# Reading a minibinder interface on a bacterial adenylyltransferase

The surface this binder covers is mostly helical, with charged side chains beside a patch of methionine, leucine and tyrosine. It belongs to a probable nicotinate-nucleotide adenylyltransferase from a Flavobacteriales bacterium, and the binder is a helical miniprotein of 67 residues. Every structure and binding outcome here is computed, not measured.

Target sequence: MKIGLFFGTFNPLHNGHKTIASYMANYSDIDRVIFVISPMSPFKQKAEILEKEHRFKIIKMGINDNSKLQVSDIEFNMPQPSYTFDTLIKIKSQNPENDYIIIMGADNLNDFYMWKNYKQILENYNIYIFPRPGFKIEKKHPNIKLIEGCPLMNISSAVIRQSIKSNIDVSYLIPKKSWQYISLMNFYK

Starting binder: MSAKEKVAEILREYFKKPPAERTDEDDYILLERIDDLYKDLSEEDWEELRKIADEIREENRKKEAAQ

The predicted pose of the binder on its target:
């Protein structure tokens, strides 16, 4: 199977993430998308980043209605900080029959060339880029593909977190069951 | 006991600890105990649980202020 890997902190997951993943699974050759959640809490953002177990549950509840979407905690048992190259090796070793495709936003591609072992990543993996407002794709590689049909989603987890803190109703930006859990637990207040 | 009532009991137990004393293990246990219960909750159940959770948090806030 062709499996899309969508790396991120997801603090929290929002409808932009879910829409991108769903689009990739239905309008590309990707069969399923796995959200690969980062366990690391940036030191300077400790008060704003939710514990990884809760972020995992928020994603799991938000995607439960779509059998093409999955979430993985594979990085939770890896040394921190973890590097995407090492995660890719571990994922491939567990299911070597699958072809893994990296999903990333245009905003992350400009920094991709600073990643650990980025040349080996390019040689062994296709990278599908979804558009982001304000970011242009100027350089191409045979294994980098811009998915131009993917909807432009101007939704930010940071804006969502600030809105929740300010008592602004942003439930319309978050999958329903994810929002119910966030609200129940009073997260981000 | 309904799913709502079970979740309310689990939340009361989880919120007994102040946030600073909660561990990753406390979070894992919470999630394991409620994982299957959430699928049976109605919209009304979610709202009632939120009110219950707010009451528990307010009660704990008052206890901490009295110490």

Each design makes two substitutions in the parent sequence, the best binder up to that point.

## 1. Aspartate 27 to asparagine, arginine 57 to threonine

The binder's Asp27 hydrogen-bonds to target His54, near the like-charged Glu53. Its Arg57 hydrogen-bonds to the backbone of target Leu184 and rests against Asn186. The predicted outcome is a loss of affinity, so the parent stays.

Asn27 keeps the His54 bond without the repulsion, while Thr57 bonds to Asn186 but no longer to Leu184. Losing arginine's reach may outweigh the charge relief.

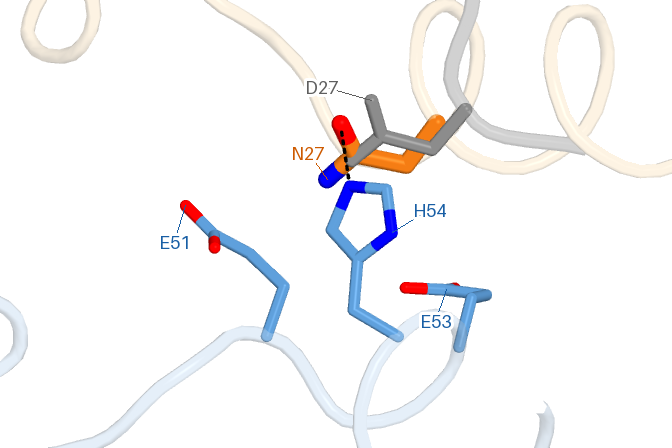
Aspartate 27 to asparagine near target Glu51, Glu53 and His54, with the old side chain gray, the new one orange and the target blue. These views use one predicted model apiece and draw its polar contacts as dashes; a bond that most other predictions lack is treated as absent in the text.

## 2. Leucine 31 to alanine, tryptophan 46 to lysine

The binder's Leu31 lies against target Glu53, Lys57 and Tyr181. Its Trp46 covers Met61, Gln180 and Leu184 and hydrogen-bonds to Gln180. This variant is predicted to bind far less tightly than the parent.

No reliable pose emerges. Trading a broad ring for a charge on a greasy patch is a plausible cause, though alanine also removes packing.

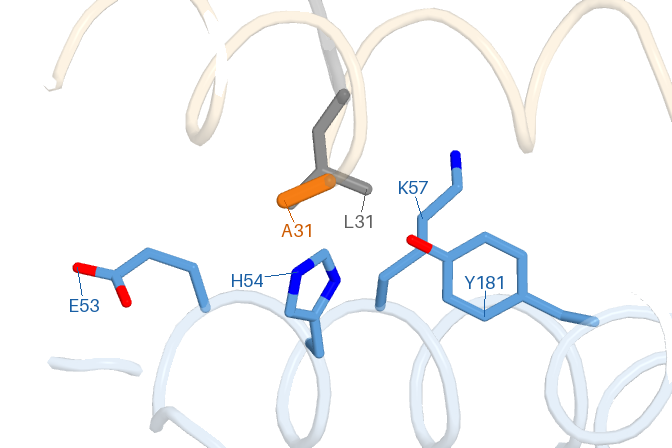
Leucine 31 to alanine, overlaid on the parent pose, near target Glu53, Lys57 and Tyr181.

## 3. Aspartate 27 to tryptophan, tyrosine 28 to glutamate

Binder Asp27 bonds to target His54, and its neighbor Tyr28 only grazes Glu53. The model says these substitutions greatly weaken the interface.

The binder's placement becomes uncertain. Tryptophan may crowd His54, and glutamate brings negative charge toward an already acidic spot.

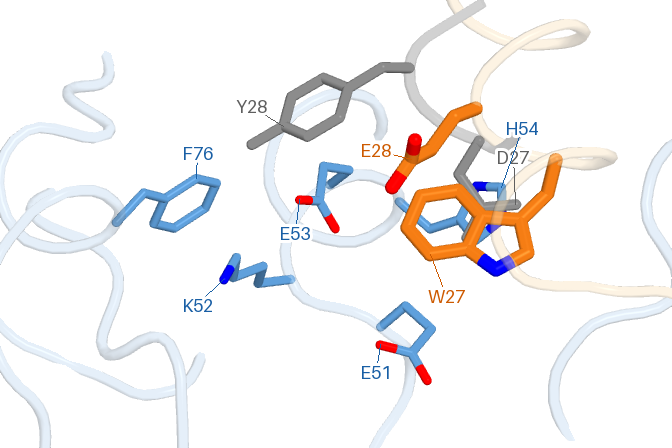
Aspartate 27 to tryptophan and tyrosine 28 to glutamate near target Glu51, Glu53 and His54.

## 4. Tyrosine 28 to glutamine, tyrosine 38 to glutamate

Binder Tyr28 brushes target Glu53, while Tyr38 sits against Lys57 and Met61. In this variant, the binder's predicted hold is much weaker.

There is no dependable complex to inspect. Glutamate might pair with lysine, but it is probably a poor substitute for a ring covering methionine.

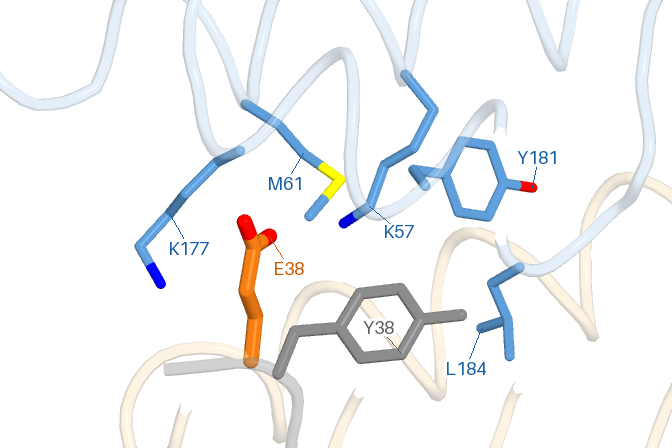
Tyrosine 38 to glutamate, overlaid on the parent pose, near target Lys57 and Met61.

## 5. Leucine 31 to glutamine, aspartate 36 to proline

Consider the binder's Leu31, which touches target Glu53, Lys57 and Tyr181, and its Asp36, which has no lasting contact. Together, the substitutions are expected to improve binding, and this becomes the parent sequence.

Gln31 keeps only Lys57, and Pro36 stays off the target. Elsewhere, binder Leu11 gains contact with Met185 and Asp27 settles against Glu53. A polar residue may suit these charged surroundings, or proline may adjust the second helix; the contacts do not settle it.

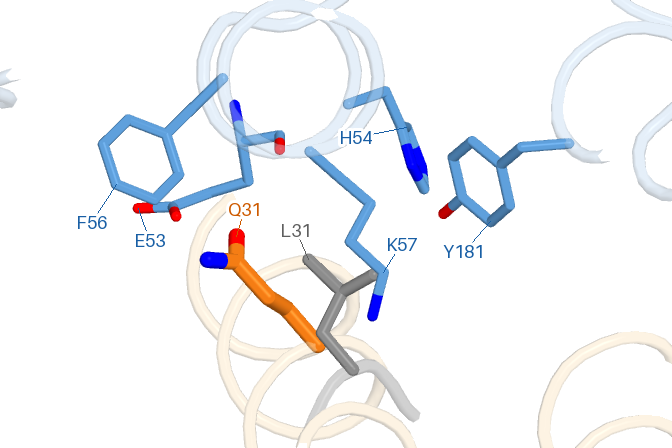
Leucine 31 to glutamine near target Glu53, Lys57 and Tyr181.

## 6. Leucine 11 to glutamate, tyrosine 14 to tryptophan

On the binder's first helix, Leu11 meets target Leu184 and Met185, while Tyr14 touches Met185 and hydrogen-bonds to His54. With these substitutions, the modeled complex seems far more loosely bound.

No convincing pose remains. Burying glutamate against nonpolar residues is likely costly, and tryptophan lacks tyrosine's hydroxyl.

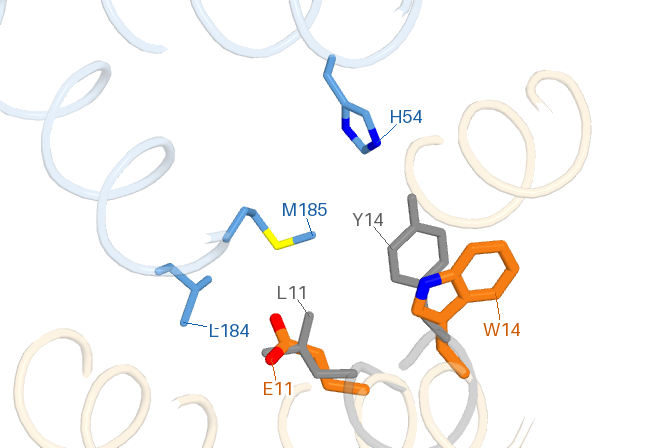
Leucine 11 to glutamate and tyrosine 14 to tryptophan, overlaid on the parent pose, near target His54, Leu184 and Met185.

## 7. Leucine 11 to tyrosine, leucine 49 to glutamate

Binder Leu11 nestles against target Leu184 and Met185, and Leu49, on the third helix, skims Leu184. The prediction is a large loss of affinity.

The model cannot place this binder with confidence. Tyrosine may be too bulky here, or glutamate may disturb the binder's own hydrophobic packing.

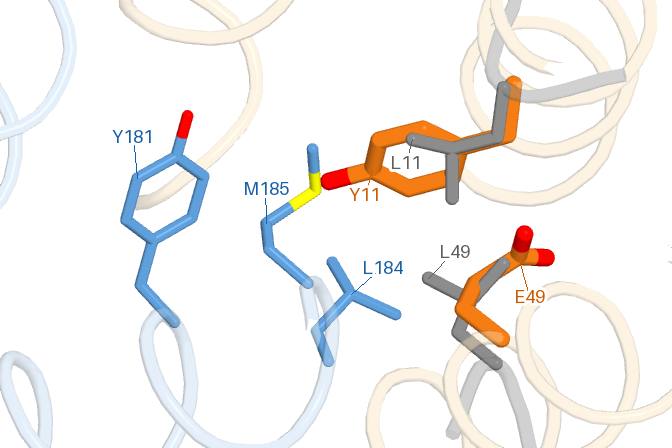
Leucine 11 to tyrosine and leucine 49 to glutamate, overlaid on the parent pose, near target Leu184 and Met185.

## 8. Proline 19 to tyrosine, glutamate 21 to tyrosine

Both residues sit in a binder loop, and neither touches the target consistently. The variant is predicted to bind much less tightly than the parent.

The pose becomes unreliable, and the contacts offer no explanation. Two exposed aromatic rings might alter the loop.

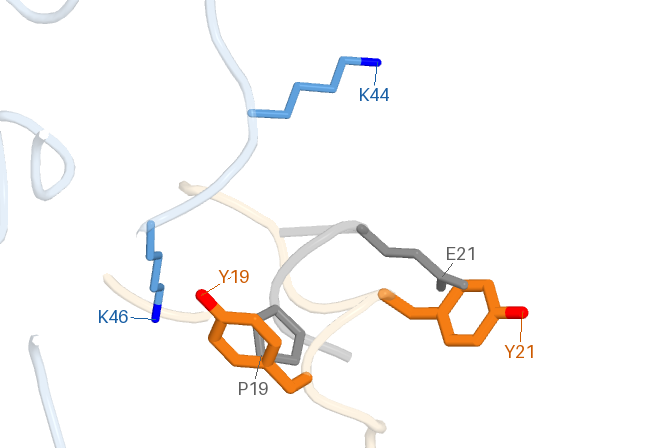
Proline 19 to tyrosine and glutamate 21 to tyrosine, with target Lys44 and Lys46.

## 9. Alanine 20 to valine, arginine 57 to methionine

The binder's Ala20 is a loop residue with no regular target contact, while its Arg57 reaches target Asn186 and the Leu184 backbone. According to the model, the pair weakens the interface sharply.

No trustworthy pose results. Methionine is long but cannot donate arginine's hydrogen bond, which may matter, although valine could contribute too.

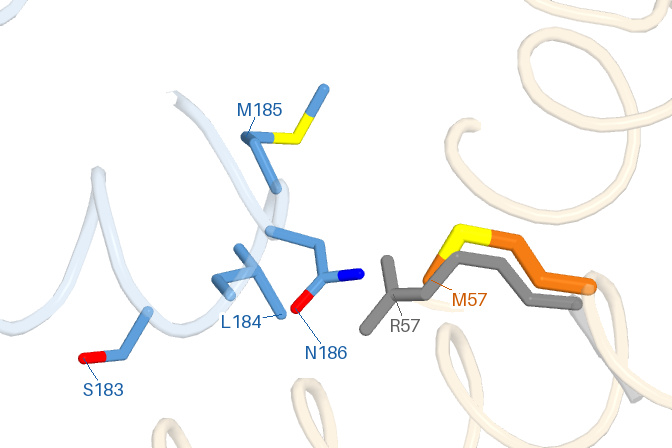
Arginine 57 to methionine, overlaid on the parent pose, near target Leu184 and Asn186.

## 10. Glutamate 21 to alanine, glutamate 43 to alanine

Binder Glu21 has no stable partner on the target, whereas Glu43 forms a salt bridge with Lys176 and a hydrogen bond with Gln180. The variant's computed grip is far weaker.

Its docking is uncertain. Alanine can make neither of Glu43's interactions, making that substitution the likelier cause.

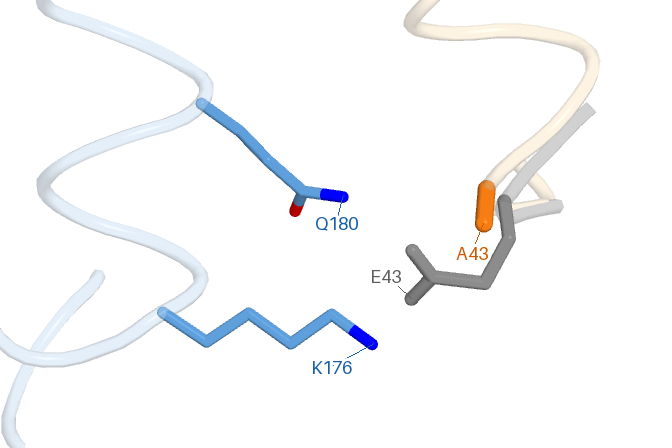
Glutamate 43 to alanine, overlaid on the parent pose, near target Lys176 and Gln180.

## 11. Proline 19 to lysine, aspartate 35 to serine

Take the binder's Pro19, with no persistent contact, and its Asp35, salt-bridged to target Lys57 and Lys60. These substitutions are expected to leave binding about the same, and the parent is kept.

Ser35 hydrogen-bonds to Lys57, Lys19 just reaches Glu51, and binder Asp24 is no longer close to that like-charged glutamate. The salt bridges may be dispensable, or these small gains may offset their loss.

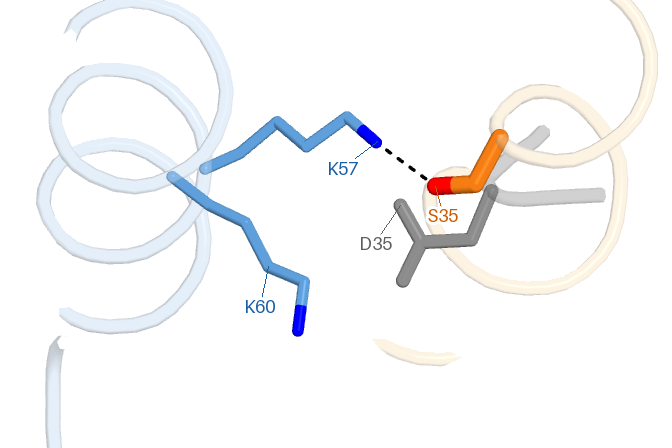
Aspartate 35 to serine near target Lys57 and Lys60.

## 12. Glutamine 31 to histidine, glutamate 43 to leucine

Binder Gln31 leans on target Lys57, and Glu43 engages Lys176 and Gln180. With this pair, the predicted complex looks much looser.

No clear binding mode survives. Leucine, like alanine, cannot pair with lysine, though histidine's effect is not separated out.

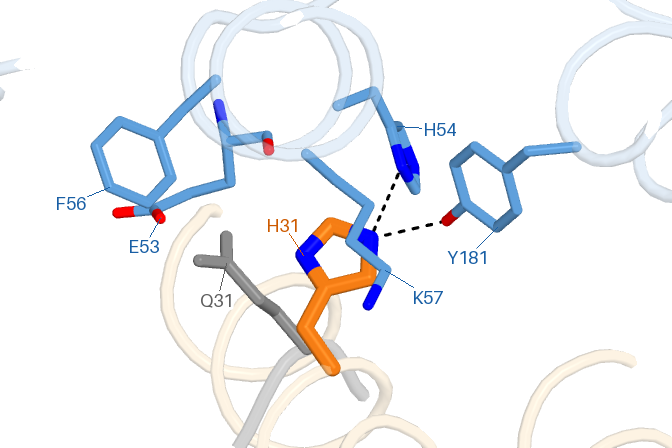
Glutamine 31 to histidine near target Glu53, Lys57 and Tyr181.

## 13. Glutamine 31 to glycine, tryptophan 46 to arginine

Binder Gln31 contacts target Lys57, and Trp46 spans Met61, Gln180 and Leu184. The predicted result is a steep drop in affinity.

The model finds no firm pose. Arginine puts a charge on the hydrophobic patch, as lysine did, and glycine may loosen the second helix.

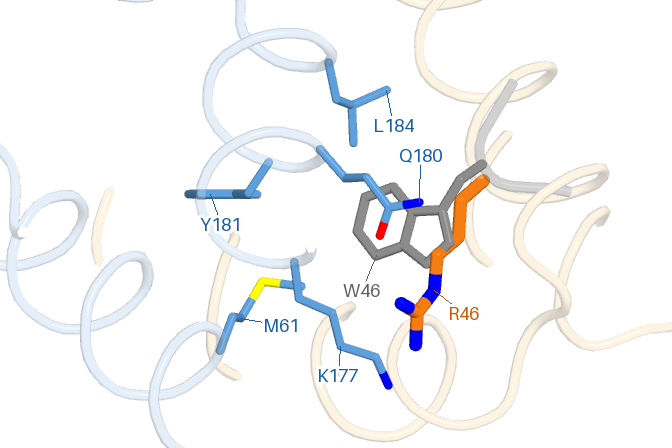
Tryptophan 46 to arginine, overlaid on the parent pose, near target Met61, Gln180 and Leu184.

## 14. Glutamine 31 to threonine, isoleucine 34 to leucine

Binder Gln31 rests on target Lys57, while Ile34, one helical turn along, makes no steady contact. By the model's estimate, this variant may well bind more tightly, and it becomes the parent sequence.

Thr31 retains Lys57, and Leu34 lightly touches Lys57 and Tyr181. A compact polar residue beside a differently branched one may fit better, but neither earns the credit alone.

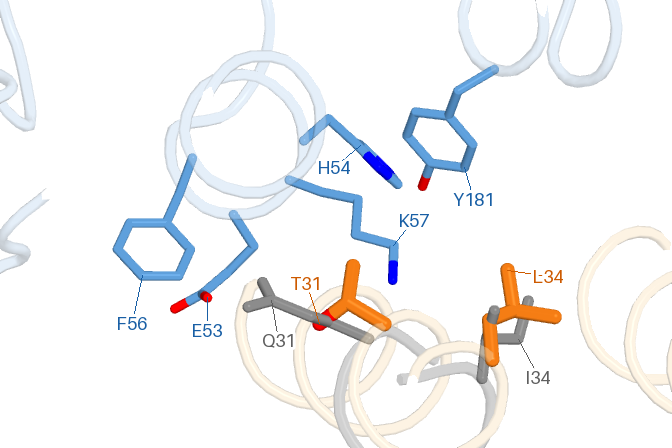
Glutamine 31 to threonine and isoleucine 34 to leucine near target Lys57 and Tyr181.

## 15. Threonine 31 to arginine, tryptophan 46 to arginine

Binder Thr31 touches target Lys57, and Trp46 lies across Met61, Gln180 and Leu184. The model says the interface is severely weakened.

No credible pose appears. Arg31 may repel Lys57, and Arg46 again replaces a broad ring with a charge.

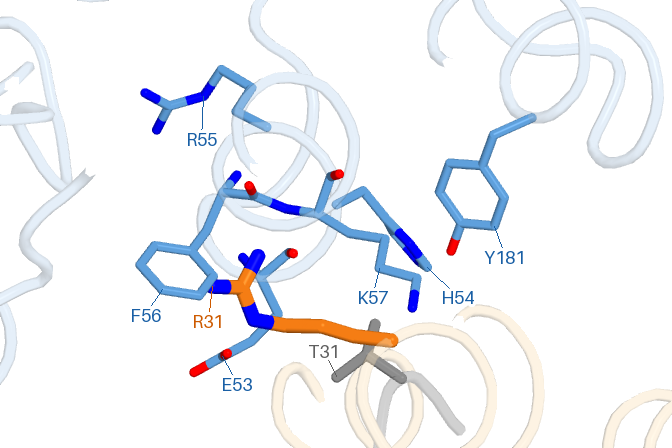
Threonine 31 to arginine, overlaid on the parent pose, near target Glu53 and Lys57.

## 16. Glutamate 43 to glutamine, arginine 57 to lysine

The binder's Glu43 pairs with target Lys176 and Gln180, and its Arg57 holds Asn186 and the Leu184 backbone. In this variant, the predicted hold is far weaker.

The binder adopts a different pose, with Gln43 against target Lys44 and binder Lys57 salt-bridged to target Asp111. Even these conservative substitutions apparently disrupt the original anchoring.

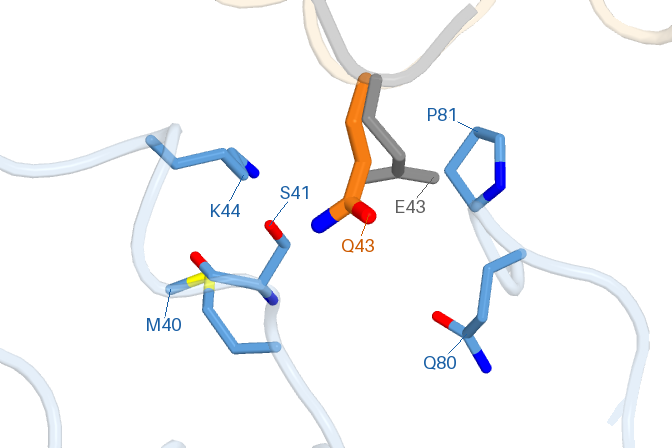
Glutamate 43 to glutamine, with the parent overlaid on the new pose, near target Met40, Lys44 and Gln80.

## What this target wants

Design 14 is the best overall, carrying Thr31, Leu34 and Pro36. It has a confidently modeled interface and is predicted to bind far better than the starting binder.

Final binder: MSAKEKVAEILREYFKKPPAERTDEDDYILTERLDPLYKDLSEEDWEELRKIADEIREENRKKEAAQ

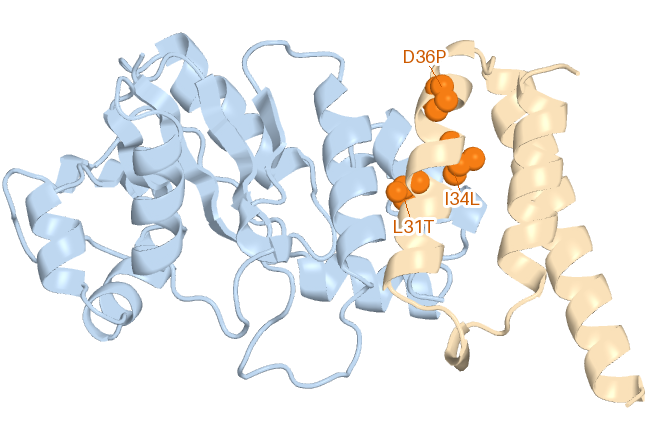
The final complex, with the target pale blue, the binder pale orange and side chains that differ from the start as orange spheres.

The predictions favor hydrophobic cover for target Met61, Leu184 and Met185, supplied by binder Leu11, Tyr14, Phe15, Tyr38 and Trp46. Around that patch, they favor glutamate at binder position 43 for target Lys176 and Gln180, arginine at 57 for the Leu184 backbone, and hydrogen bonds from Tyr14 and Asp27 to target His54.

Along the binder's second helix, the favored combination is a modest, neutral polar residue at 31, leucine at 34 and proline at 36. Position 35 can take aspartate or, at least alongside Lys19, serine.

The predictions argue against charges at binder positions 11, 38 and 46, extra bulk at 11 and 27, paired aromatics in the loop, and replacing Glu43 or Arg57. Because every substitution came with a partner, these preferences remain inferences.